# Designing a minibinder for O-acetyl-ADP-ribose deacetylase

Let's begin with a phenylalanine. It sits on a loop of our target, O-acetyl-ADP-ribose deacetylase, where helices of the starting minibinder gathered around its ring. Nearby, the binder's strands paired with the target's strands.

Here is the target: MDGAIHRAGGPQILQECKEIRARQGGCPTGAAVITGGGRLKASYVIHTVGPVWSGGDNREDELLRSAYWNSLALARERGIRTVSFPSISTGVYHFPVERAARIAVQTVLDFTREHEFEEIRFVLFDGRTHRSFEEAMEELAPV

And here is the starting binder: SPKIIFLPNLSKEEFKEVMRESTIVKPENPELFDEDSEDELHIAHREMREALKNADENEDDFYEAFYKFLKKKNQ

Every structure and change in binding here was predicted by computer, not observed in an experiment. Each step made substitutions in the parent sequence, meaning the best binder up to that point.

## 1. T23S

Computationally, the binder carrying T23S bound more favorably than the parent sequence. In the binder's second strand, serine gave up threonine's packing on target I46 but hydrogen-bonded to the backbone of target Y44, and binder I24 paired with that backbone too. Removing a methyl group probably let the strands settle together. We carried T23S forward.

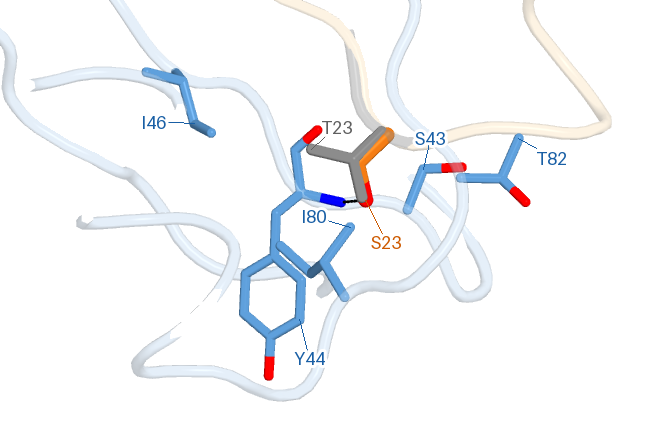
T23S near target Y44, I46 and I80, with the old side chain gray, the new one orange and target residues blue. These views use one predicted model apiece and draw its polar contacts as dashes; only those that persist from model to model count as bonds in the text.

## 2. K3A, F15V, F33Y, Y67H

Together, K3A, F15V, F33Y and Y67H sharply decreased predicted affinity. No reliable bound arrangement emerged. In the parent, K3 had touched target E119, F33 had touched target G25, and F15 and Y67 had both leaned on that opening phenylalanine, target F125. Shrinking its partners may have hurt, though this step couldn't separate the causes.

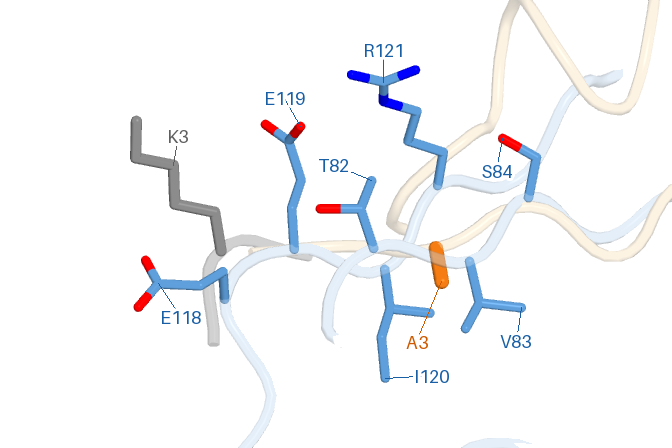
K3A near target E118, E119 and I120, with the variant laid onto the earlier pose.

## 3. E31Q, L52I, K53M, F62I

In terms of predicted binding, E31Q, L52I, K53M and F62I were a large setback. The binder's loop residue 31 lost its hydrogen bond to target Y93, and helical residue 53 lost one to target R39. Binder I52 found target P11 and L14, while I62 stayed on target L40. The new nonpolar contacts apparently couldn't compensate.

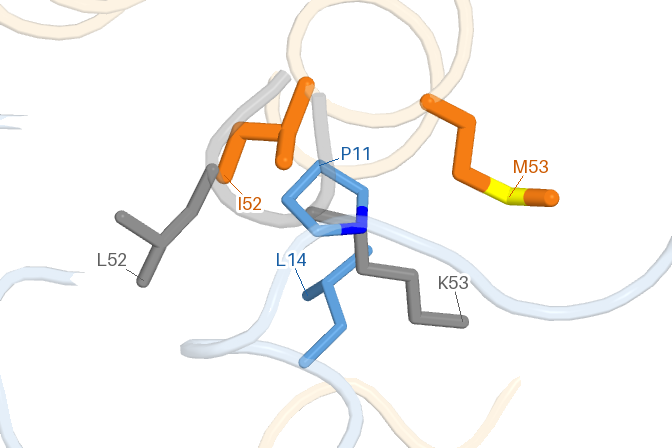
L52I and K53M near target P11 and L14, with the old binder laid onto the new pose.

## 4. S23I

The binder carrying S23I was predicted to bind less well than its parent. Isoleucine regained packing on target I46, but the hydrogen bonds to target Y44 disappeared. Taken with threonine, this suggested that a branched side chain here hindered close strand pairing.

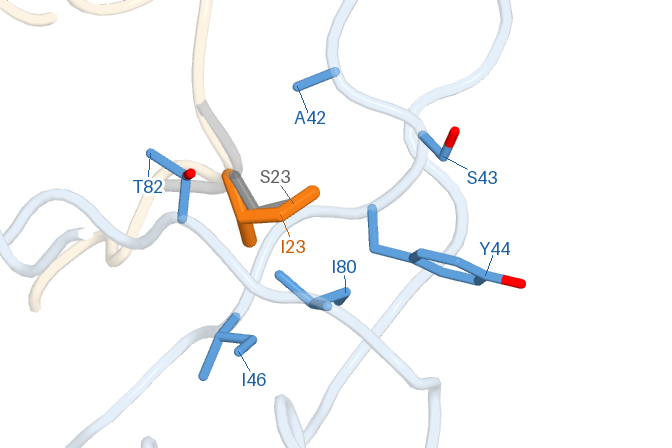
S23I near target Y44, I46 and I80.

## 5. D56N

D56N left predicted affinity about the same. In the binder's second helix, asparagine kept aspartate's contacts with target R39 and added a hydrogen bond to the backbone of target G38. The negative charge seemed dispensable, but we kept the parent.

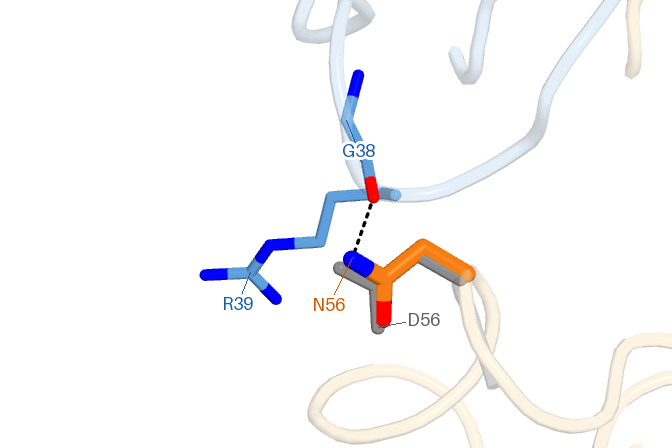
D56N beside target G38 and R39.

## 6. F6K, S22E, N29G, F62M

For modelled binding, F6K, S22E, N29G and F62M were a major loss. The complex couldn't be placed with confidence. Binder F6 had nestled among target V105, F122, L124, F133 and M137, an unwelcoming place for a charge. But binder S22 and N29 had also supplied hydrogen bonds, and F62 had touched target L40, so the blame remained unassigned.

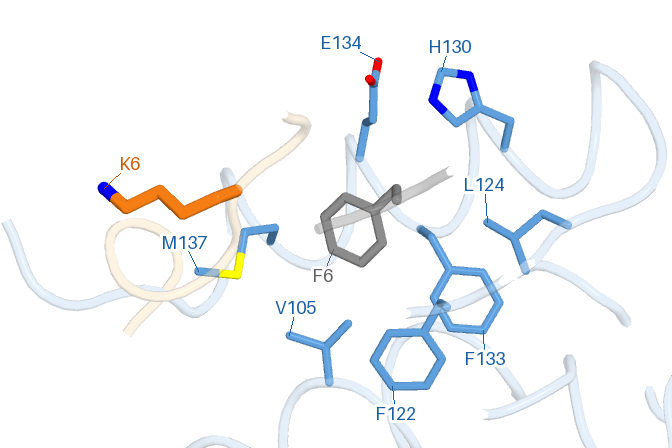
F6K among target V105, F122, F133 and M137, with the variant laid onto the earlier pose.

## 7. E59Y

Computationally, the E59Y binder bound comparably to the parent, which we retained. Glutamate, in the binder's third helix, had hydrogen-bonded to the backbone of target K41. Tyrosine only grazed the target, while binder I24 and L52 picked up target V45, perhaps evening things out.

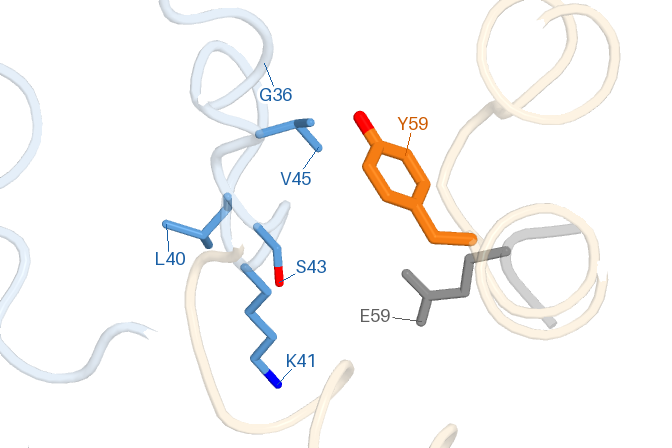
E59Y near target K41, S43 and V45.

## 8. K26H

K26H decreased the binder's predicted affinity. Histidine preserved the second strand's backbone pairing, but lost lysine's packing on target V45 and both its packing and hydrogen bond with target H47. Backbone pairing alone apparently wasn't enough here.

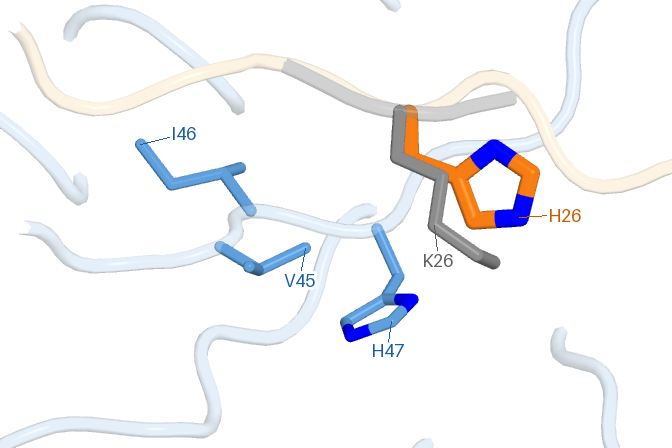
K26H beside target V45, I46 and H47.

## 9. F15V

In predicted binding, F15V by itself fell far behind the parent. From the binder's first helix, phenylalanine had covered target V123 and F125, whereas valine scarcely reached V123. This hydrophobic patch seemed to need a large side chain, which could also account for step 2.

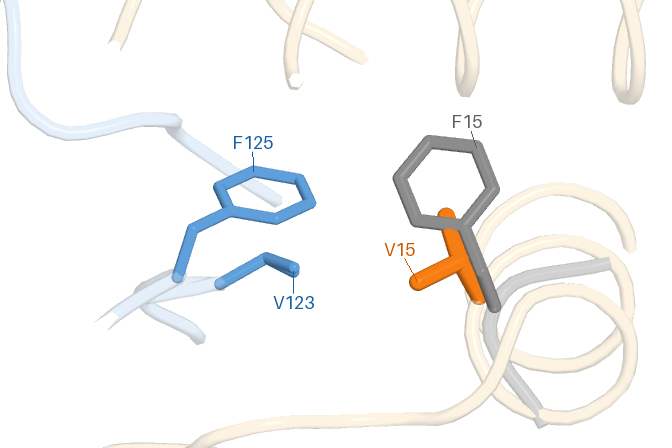
F15V facing target V123 and F125.

## 10. P2A, L7F, K26I, D56P

The binder carrying P2A, L7F, K26I and D56P bound more favorably in the calculations, and became the parent sequence. Binder A2 stayed on target T112 and F117, and neighboring S1 gained backbone hydrogen bonds to both. Binder F7 kept leucine's contacts with target R121 and V123, now with a broader surface.

Notice that binder I26, unlike the earlier histidine, held on to target V45, and isoleucine also suits a strand. Binder P56 let go of target R39. No substitution was tested alone, so the credit belonged to the set.

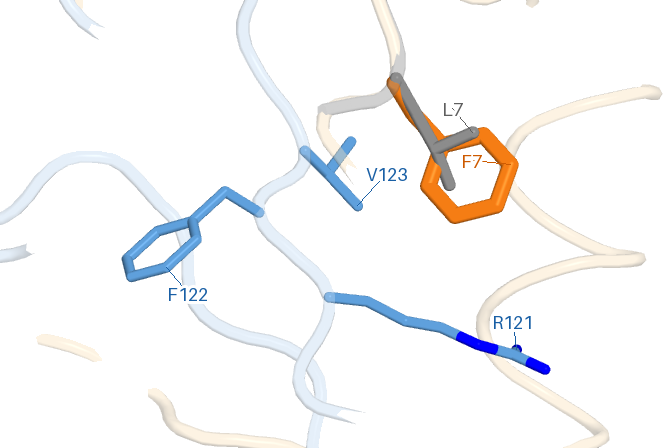
L7F beside target R121, F122 and V123.

## 11. N74F

N74F lowered predicted affinity. Near the binder's C-terminus, phenylalanine spread across target P86, T90, G91 and F125, but lost asparagine's hydrogen bond to target D126. That polar contact may have been worth more than the added packing.

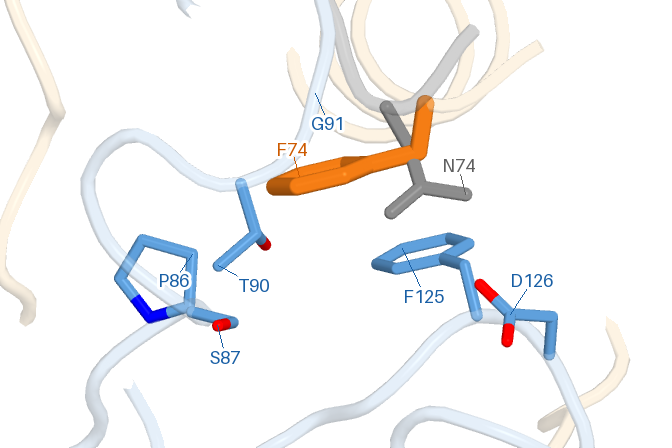
N74F near target P86, T90, F125 and D126.

## 12. A2Y, N9M, V25N, E31F

For computed binding, A2Y, N9M, V25N and E31F were a large step backward. The binder shifted, its S1 lost its backbone bonds, and its residue 31 left target Y93. Binder M9 added packing on target F125. Binder N25 hydrogen-bonded to target T48 and S71, but placed a polar group where valine had packed on target I46 and F85. Several changes could have contributed.

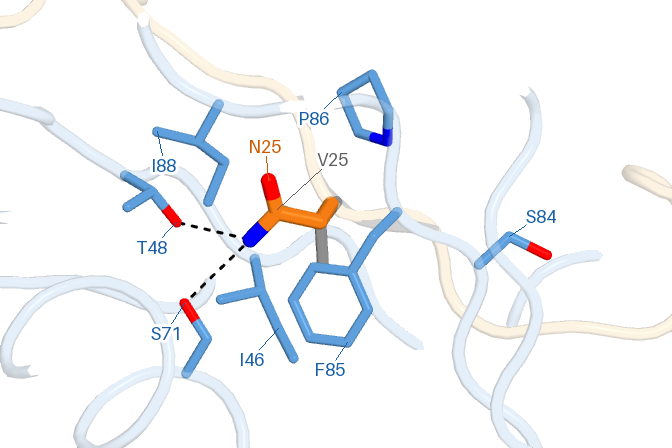
V25N among target I46, T48, S71 and F85.

## 13. F6R, V25A, E59T, Y67V

Computationally, the binder with F6R, V25A, E59T and Y67V bound far less favorably. Again it shifted. Binder R6 made no lasting contact, A25 packed only on target F85, and T59 left target K41, although V67 still touched target F125. Vacating the pocket at binder position 6 was a plausible cause, but an unproven one.

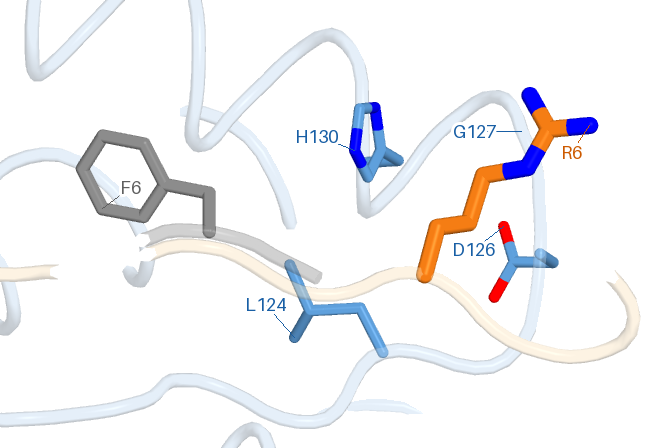
F6R near target L124, D126 and H130, with the old binder laid onto the new pose.

## 14. K72Y

K72Y didn't appreciably alter predicted affinity, so the parent stayed. From the binder's third helix, lysine and tyrosine alike merely brushed target V92, presumably leaving the ring little to work with.

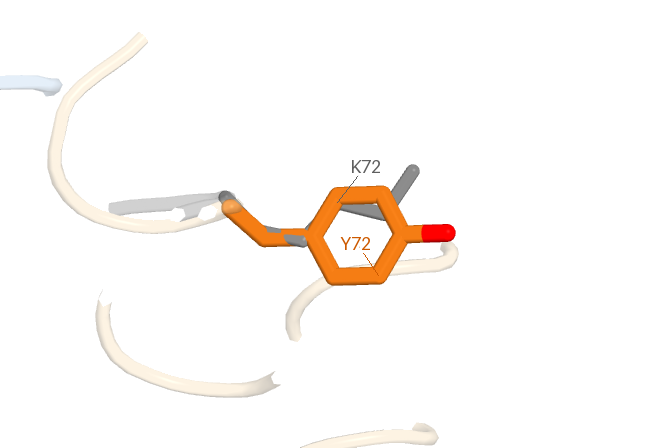
K72Y, with no target residue close enough to be drawn.

## 15. F7P

In terms of expected binding, F7P was much worse than the parent. Proline has no backbone amide hydrogen to donate, and the binder's first strand lost its pairing with target F122 and L124 here, along with packing on target R121 and V123. Binder F6 and N9 also lost contacts, suggesting that the disruption spread.

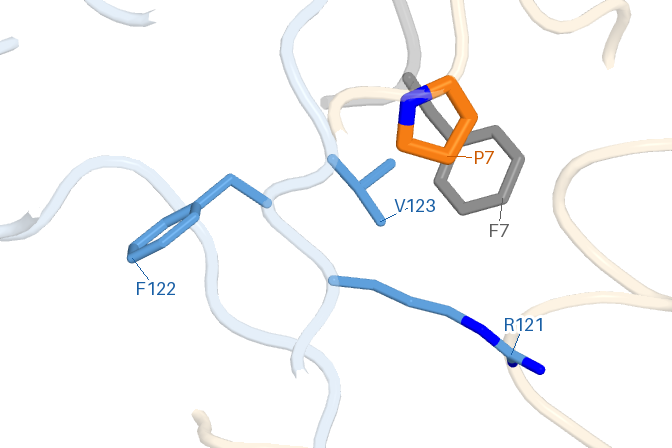
F7P beside target R121, F122 and V123.

## 16. I5V, M19A, R49F, L52Q

The binder carrying I5V, M19A, R49F and L52Q was predicted to bind far less well. Binder V5 preserved its strand contacts and F49 reached target P11, but Q52 left target I13, and A19 lost methionine's packing on target S84 and V123. Uncovering V123 would echo step 9, though M19A wasn't isolated.

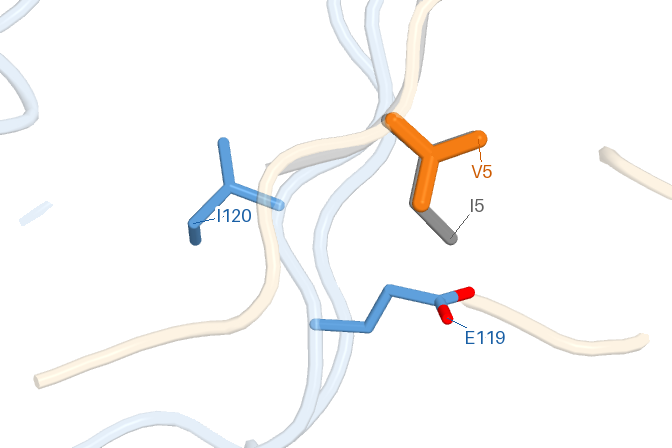
I5V beside target E119 and I120.

## 17. S22G

S22G left computed affinity essentially unchanged, and we kept serine. Glycine in this binder loop lost the contacts with target T82, V83 and S84, but retained a backbone hydrogen bond to target S43. The side chain apparently contributed little.

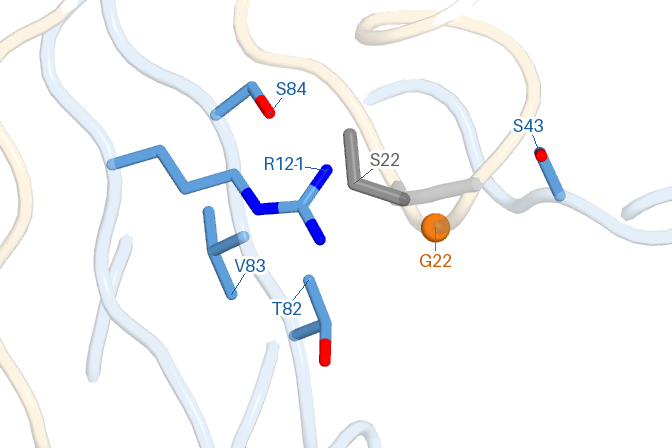
S22G near target S43, T82, V83 and S84.

## 18. N29R

For predicted binding, N29R was a large setback. Just past the binder's second strand, asparagine had hydrogen-bonded to target Y93 and the backbone of target G50. Arginine lost both bonds, and the strand's contacts with target Y44 went too. The longer side chain probably couldn't fit this compact polar site.

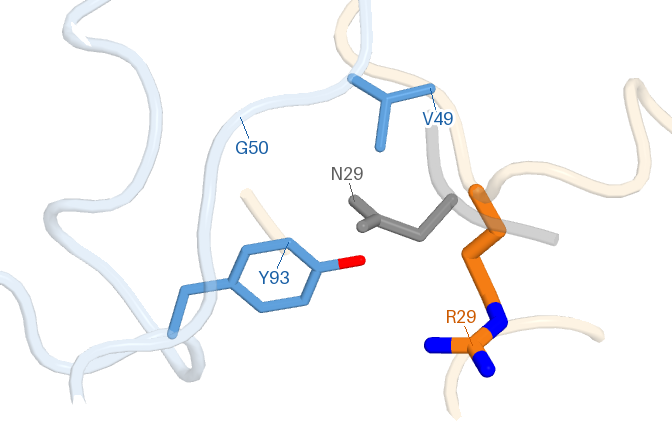
N29R near target V49, G50 and Y93.

## What the predictions favored

The best design came from step 10. It carried P2A, L7F, T23S, K26I and D56P, had a confidently modelled interface, and was predicted to bind better than the start.

Here is its sequence: SAKIIFFPNLSKEEFKEVMRESSIVIPENPELFDEDSEDELHIAHREMREALKNAPENEDDFYEAFYKFLKKKNQ

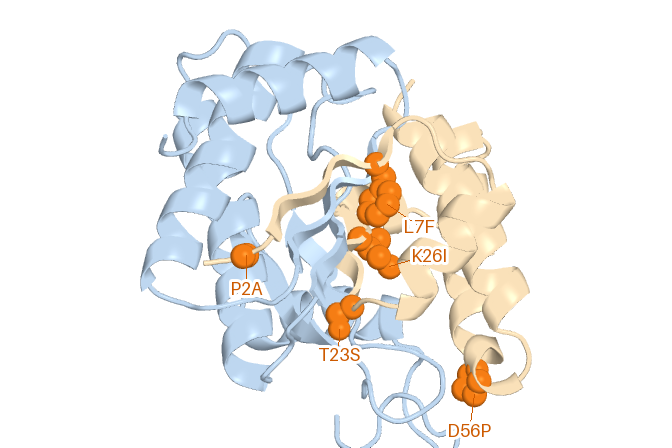
The final complex, with the target pale blue, the binder pale orange and side chains that differ from the start as orange spheres.

So what did this target want? The predictions favored two well-paired binder strands, one along target E118 to L124 and the other between target Y44 to T48 and T82 to S84. They favored a large hydrophobic side chain at binder position 15, a small hydroxyl-bearing one at 23, and asparagines at 29 and 74 for hydrogen bonds. Evidence from combined substitutions also pointed to hydrophobic residues at binder positions 6, 19 and 25, with phenylalanine at 7 and isoleucine at 26 fitting well.

Binder positions 22, 56, 59 and 72 tolerated the single substitutions tried. The changes to avoid, by these predictions, were proline at binder position 7, histidine at 26, branching at 23, bulky replacements for those asparagines, probably a charge at 6, and less cover over target V123 and F125.